# Tuning a nanobody against a bacterial nucleotidyl transferase domain protein

The target is a bacterial polymerase nucleotidyl transferase domain-containing protein.

Target sequence: MAKKTTNLDRIIKSFQRELKKMGIRSERVVVFGSYANGTAREDSDIDLFVVSRDWEKYNLRERLEILGVAAVRILEPVQAQGVTPHEIETKQVPMYWWDVVKEASVG

Starting nanobody, numbered sequentially along the chain: EVQLVESGGGLVQPGGSLTLSCAASGFTSSILYRAWYRQAPGKKRELVAFISRSGLTSYMDSVKGRFTISRDNAKNSVYLQMNSLRAEDTAVYYCAAVLSGRRGASWGQGTLVTVSS

Here is the predicted structure of the unmutated complex.
Amino acid sequence: MAKKTTNLDRIIKSFQRELKKMGIRSERVVVFGSYANGTAREDSDIDLFVVSRDWEKYNLRERLEILGVAAVRILEPVQAQGVTPHEIETKQVPMYWWDVVKEASVG
Amino acid sequence: EVQLVESGGGLVQPGGSLTLSCAASGFTSSILYRAWYRQAPGKKRELVAFISRSGLTSYMDSVKGRFTISRDNAKNSVYLQMNSLRAEDTAVYYCAAVLSGRRGASWGQGTLVTVSS
């Protein structure tokens, strides 16, 4: 019954829709930061990892650019990073990713 | 609260240049993204360019190589340098700010750019 969880889901779906328009089909979205650890306020930023094989052809800067366009188009305080499933499987992700997975499983 | 004021619009010939400015005042430390949108007559408002807090920039395809977004943090201002202007760039240009912890954007009132012979 958490209203904040419902609003977050709507924002994430809008974000995914914008990414899909740019050719990024999100397979999984992992929430981290204040929304994941239960410290979120109504005005907290939305920190996401977007898991997609479609990131394979993009370097880090290109991924951030695409993610930024999506965030600005929906006009929400989304701060996201993109990773591929392969990068997760081979641990080619930033070290803080493992803390994010732990925090998201609590949330 | 953040207030945004655009300036620099006007009439310019095709191939010409203009610089738009957007000054921010108020609680500006909360800004995550600064963006320029435009709305041509009879069309929906569209994102032209943005600059993030970290300085990452992006542009719509039709303006890449012609427009440059930049910022001056000391003046709390962002700029849109528009070069090689075309008739299709005619629009009201709006600056917008997406704020940390706030849904939606703060908008300026807009500045008209007309590209005409």

Every structure and binding outcome here comes from a model, not from a measurement.

## The CDR loops and the target's helical face

Trial 1 makes the swaps Y33I+R102I in the starting nanobody, our first reference (the best design so far). In CDR1, Y33 rests against target A71 and V72 and hydrogen-bonds to the backbone of V78, while R102 in CDR3 only grazes target D43 and P77. The predicted verdict is an impaired binder. The model cannot place it reliably. Losing the tyrosine is the likelier cause, though the swaps are not separated.

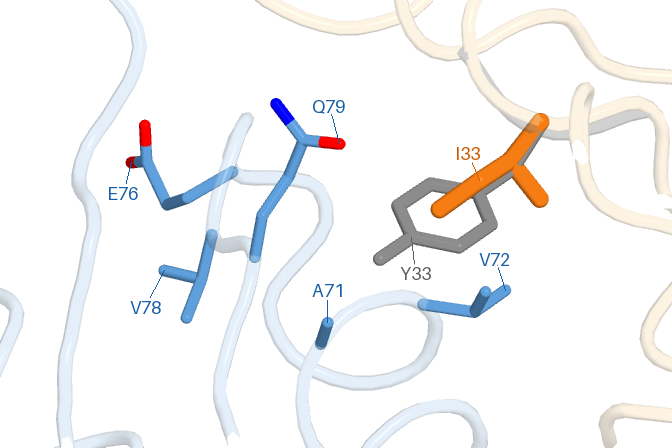
Y33I laid onto the reference pose near target A71, V72 and V78, with the old side chain gray, the new one orange and target residues blue. Dashes in these pictures mark polar contacts in a single prediction; some don't hold up in repeat predictions, and the text doesn't count them.

Trial 2, L56K, changes a CDR2 leucine that lies against R61 and L64 on a target helix. The binder's modelled hold is far weaker, and no trustworthy pose emerges. Lysine probably gives up a hydrophobic contact while bringing positive charge close to target R61.

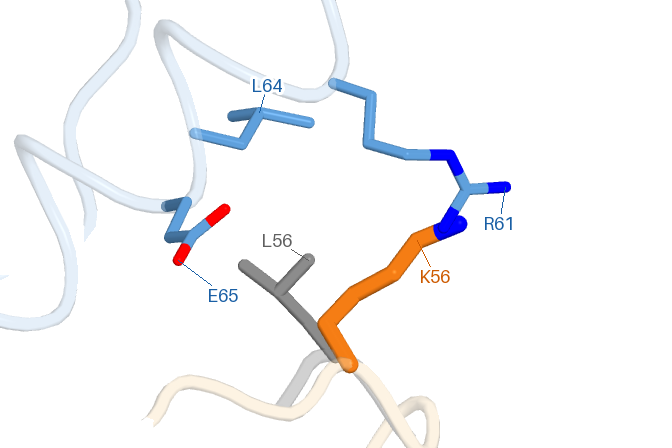
L56K beside target R61, L64 and E65.

Trial 3 is F50G+R103N. F50 in CDR2 covers target G68, V69 and V72, and R103 in CDR3 touches target I11 and E76. The pair appears to impair predicted binding severely, leaving the pose uncertain. Either swap could contribute, but removing an aromatic ring from a hydrophobic patch is the more obvious suspect.

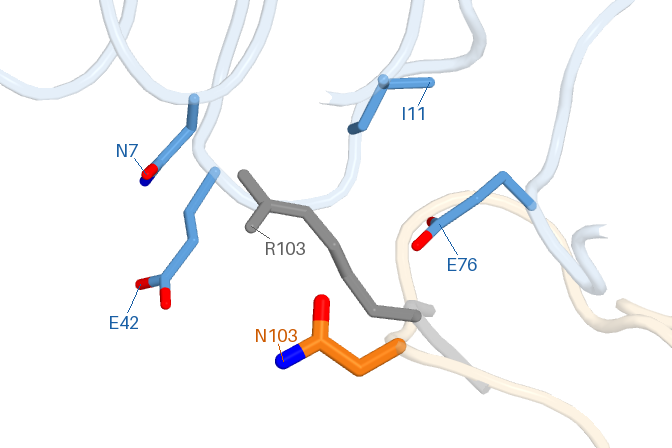
R103N laid onto the reference pose near target I11, E42 and E76.

Trial 4, L32F, enlarges a CDR1 residue that sits on target P77. Predicted binding is enhanced, and this variant becomes the reference. The ring keeps P77 and also reaches target D45, which may explain the gain. Other contacts shift too: binder S100 meets target D43, binder G101 moves its backbone hydrogen bond from target D45 to E42, and binder S58 loses its hydrogen bond to target E65.

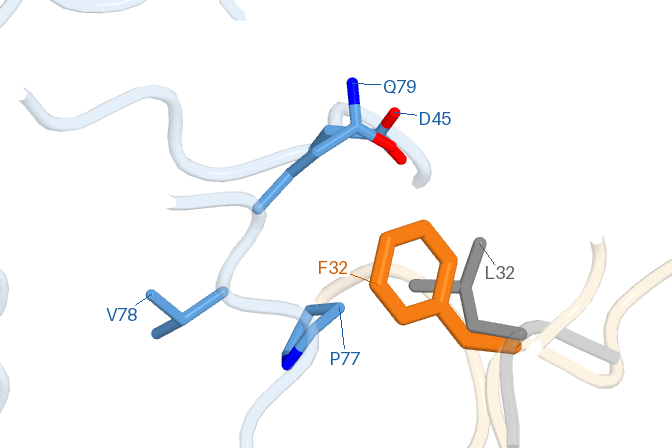
L32F with target D45, P77, V78 and Q79.

Trial 5 is L56Q, at a leucine that now contacts target R61, L64 and E65. The model reports impaired binding. Glutamine only brushes L64 and E65. Since it is neutral, lost packing seems to matter here even without charge repulsion.

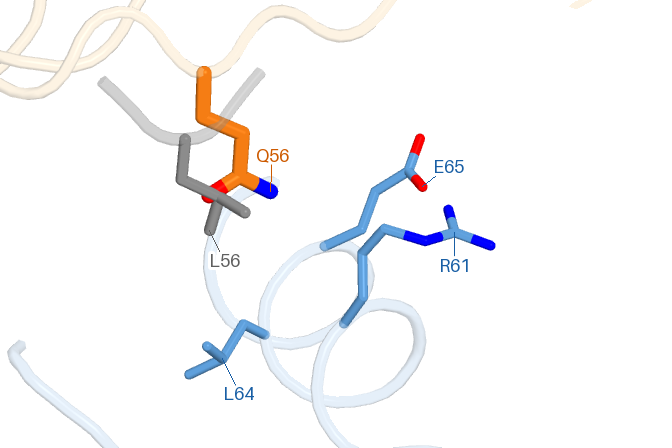
L56Q beside target R61, L64 and E65.

Trial 6, L56E+R102N, replaces the same leucine along with R102, whose backbone hydrogen-bonds to that of target E42. The computed verdict is a much poorer binder, with no dependable pose. Glutamate might in principle pair with target R61, but the result fits a preference for leucine at 56. R102N may share the blame.

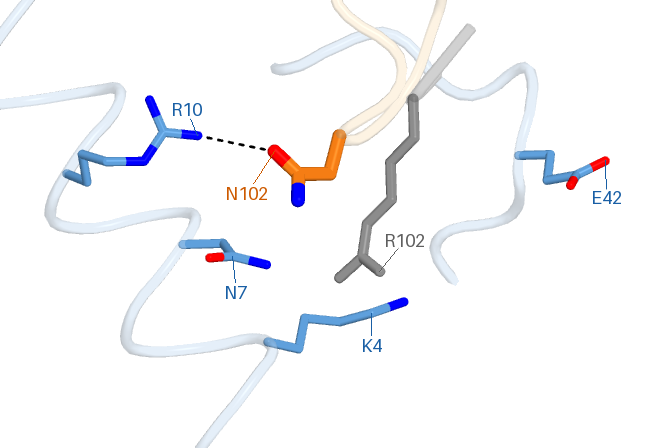
R102N near target K4, N7, R10 and E42.

## Around the target's acidic loop

Trial 7, F32K, exchanges the ring lying on target D45 and P77 for a positive side chain. The predicted hold is weaker. Lysine keeps both contacts and adds a salt bridge to D45, so the contacts do not explain the loss.

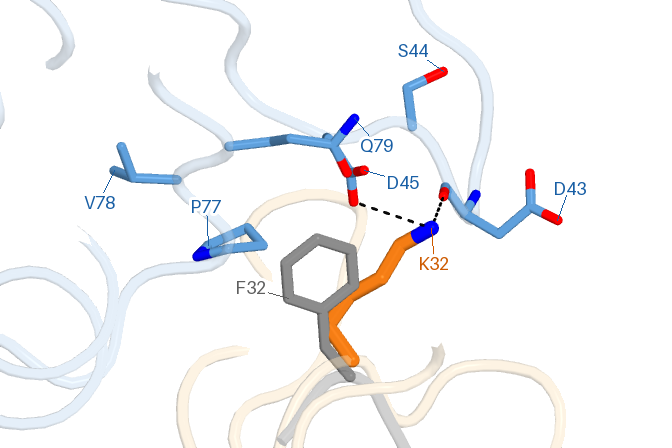
F32K with target D43, S44, D45 and P77.

Trial 8 is R103K, at an arginine that only skims target D43 in this reference. The swap appears to have little effect on predicted binding and is not kept. Lysine finds no steady partner, suggesting that this side chain contributes little direct contact.

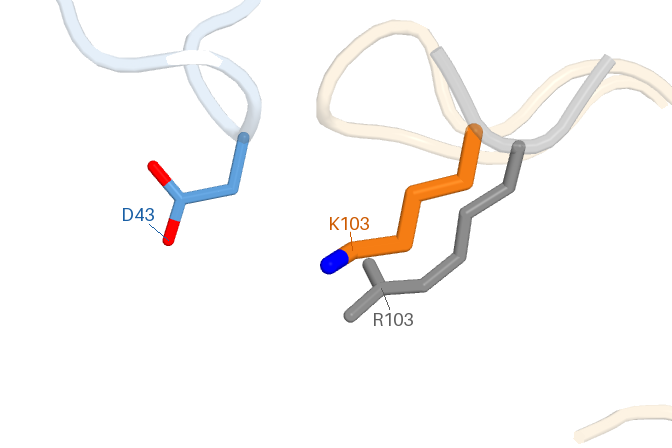
R103K near target D43.

Trial 9, F32S, replaces the ring on target D45 and P77 with a small polar group. Modelled binding is enhanced, making this the new reference. Serine hydrogen-bonds to D45, while binder G101 loses its backbone bond to target E42. A short hydroxyl side chain may suit the carboxylate better than a bulky ring does.

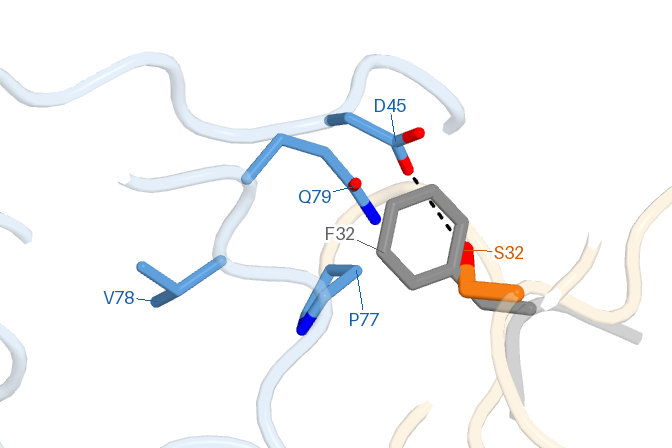
F32S with target D45, P77, V78 and Q79.

## The patch from target V72 to Q79

Trial 10, Y33R, alters the tyrosine that covers target A71 and V72 and bonds to the V78 backbone. The model returns impaired binding. Arginine retains V72 and the backbone bond and adds a hydrogen bond to target Q79, but loses A71. The extra polar contact apparently cannot replace the ring's fit against the helix.

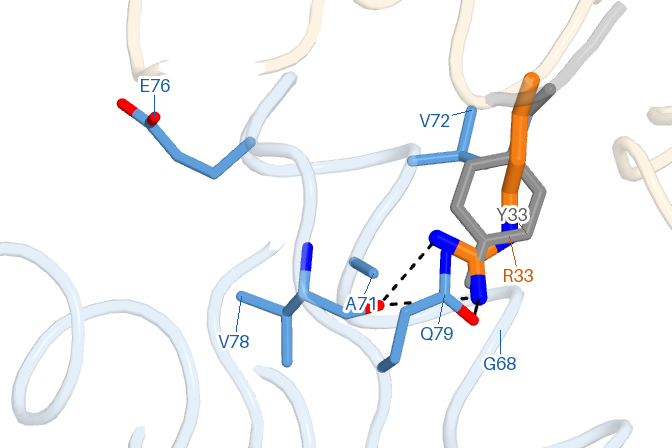
Y33R among target A71, V72, V78 and Q79.

Trial 11, Y33R+V98I, pairs that swap with one at a CDR3 valine nestled against target V72, L75 and E76. The predicted verdict is a badly impaired binder. R33 keeps target V72 and the V78 bond, while I98 touches only L75. The drop exceeds that of Y33R alone, suggesting that isoleucine's extra carbon fits poorly in this background.

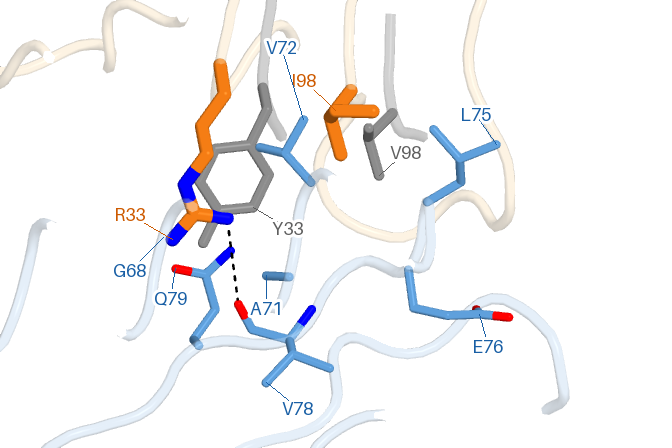
Y33R+V98I among target A71, V72, L75, E76 and V78.

Trial 12, L99F, changes a CDR3 leucine that scarcely reaches target P77. The computed hold is essentially unchanged, and the reference stays. Phenylalanine is just as marginal, probably because this position lies off the contact surface. Binder V98 loses target V72 at no evident cost.

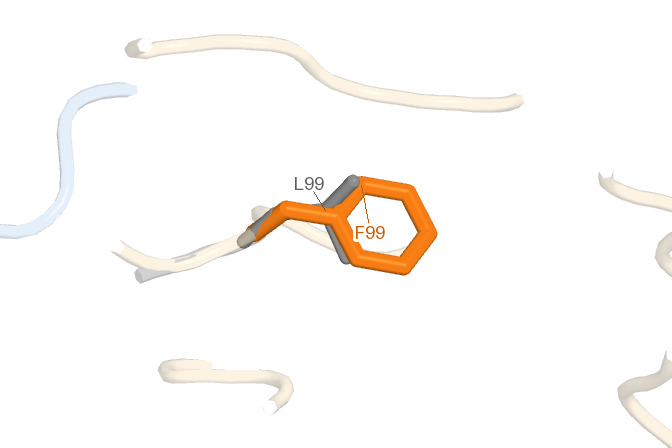
L99F, with no target residue close enough to draw.

Trial 13 is S32N+V98I. S32 hydrogen-bonds to target D45, and V98 contacts target V72, L75 and E76. The pair appears to impair predicted binding. Isoleucine keeps the valine's partners this time, whereas asparagine loses the hydrogen bond and only brushes target D45, P77 and Q79. That lost bond is a plausible cause, though extra bulk at 98 could also matter.

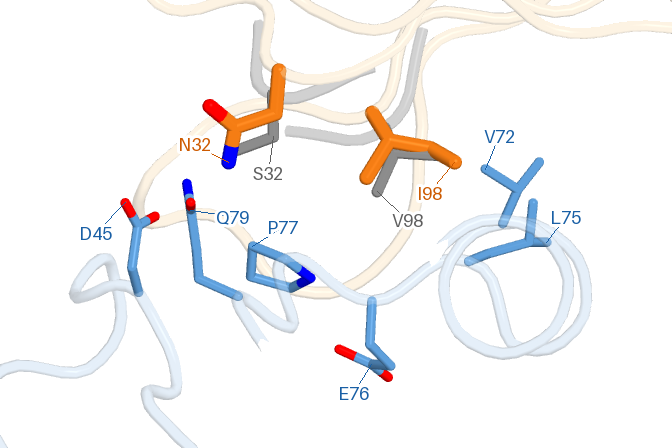
S32N+V98I near target D45, V72, L75, E76 and P77.

## The flanks at target E65 and the acidic loop

Trial 14, L56H, returns to the leucine against target R61, L64 and E65. Predicted binding is probably diminished. Histidine retains only L64, consistent with polar replacements covering this stretch of helix less well.

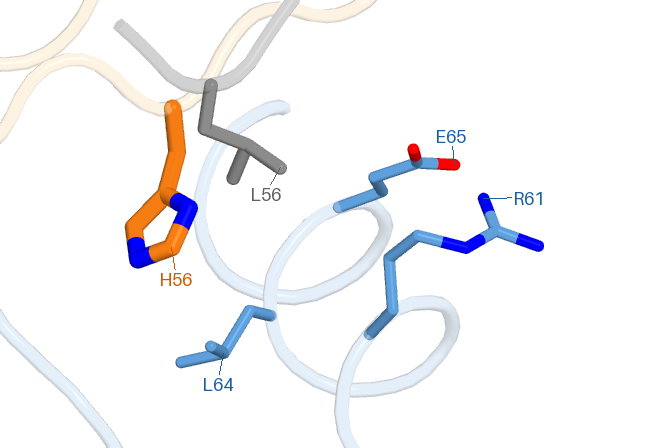
L56H beside target R61, L64 and E65.

Trial 15, S58K, lengthens a CDR2 serine that touches target E65. The model reports impaired binding. Lysine forms a salt bridge with E65 and reaches target V69, but binder L47 loses V69 and binder V98 loses target V72. The long side chain may disturb hydrophobic packing that is worth more than the new charge pair.

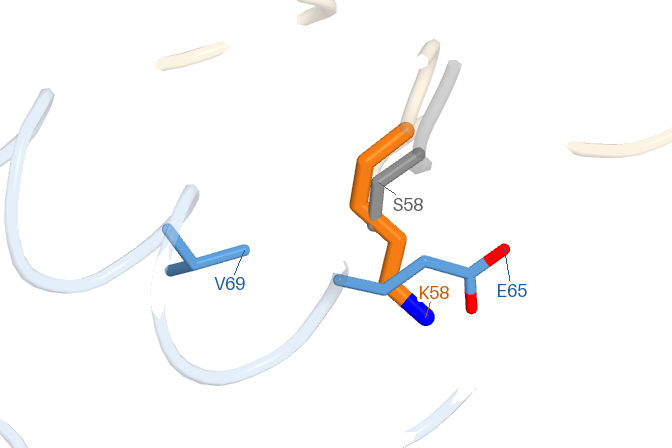
S58K beside target E65 and V69.

Trial 16 is S58G+G101L. S58 rests on target E65, and G101 in CDR3 makes backbone hydrogen bonds with target D43 and S44. The predicted verdict is an improved binder, and both swaps enter the reference. L101 lies against target Y35 and bonds through its backbone to E42. G58 hardly touches target E65, which instead gains a hydrogen bond from the binder's Y59 backbone and a salt bridge with binder K64. New hydrophobic contact at 101 and extra room at 58 could each help, but neither swap is tested alone.

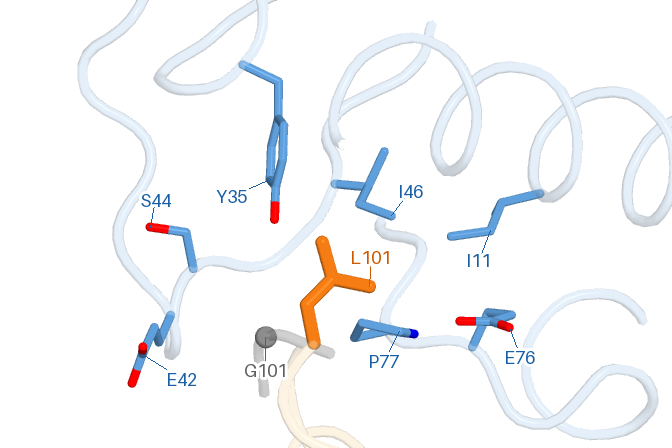
G101L among target I11, Y35, E42 and S44.

Trial 17, S32K, replaces the serine that bonds to target D45 and touches P77. Modelled binding is roughly preserved, so serine stays. Lysine keeps P77, forms a salt bridge with D45 and bonds to the target's D43 backbone. Losses elsewhere, including binder L56's contact with target R61, may offset these gains. Lysine fell short of phenylalanine in trial 7, so its value seems to depend on the surrounding design.

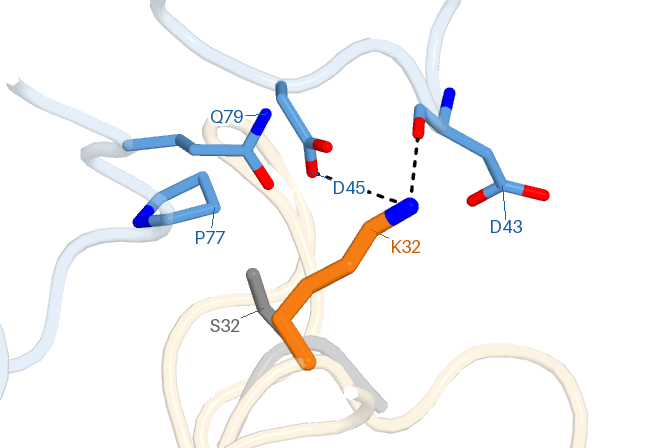
S32K with target D43, D45, P77 and Q79.

## The whole interface

The best design is the one from trial 16. It differs from the start by L32S+S58G+G101L and is predicted to bind far better, with a confidently modelled interface.

Final sequence: EVQLVESGGGLVQPGGSLTLSCAASGFTSSISYRAWYRQAPGKKRELVAFISRSGLTGYMDSVKGRFTISRDNAKNSVYLQMNSLRAEDTAVYYCAAVLSLRRGASWGQGTLVTVSS

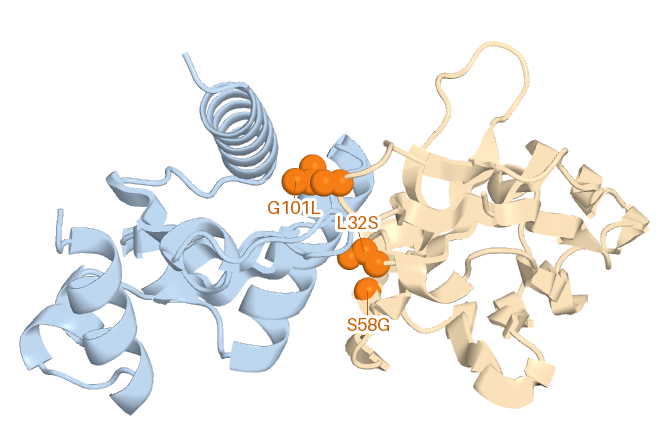
The final complex, with the target pale blue, the binder pale orange and the side chains that differ from the start as orange spheres.

The predictions favor hydrophobic and aromatic cover for the target's helical face. That means binder Y33 on target A71 and V72, with its hydrogen bond to V78, binder F50 over target G68, V69 and V72, and binder L56 against target R61 and L64. Valine looks preferable to isoleucine at binder position 98, beside target L75. Binder Y37, L47, A105 and W107 complete this surface, though no trial varies them.

Along the target's acidic loop, the predictions favor a small hydrogen-bond donor at binder position 32 facing target D45, with lysine comparable in the final background. They also favor leucine at 101 reaching target Y35, together with glycine at 58 on the other flank. Binder positions 99 and 103 tolerate the conservative swaps tried.

The changes to avoid are polar or charged residues at 56 and loss of the ring at 33 or, probably, at 50. A new salt bridge is not enough reason to keep a swap: lysines at 32 and 58 form them without improving predicted binding.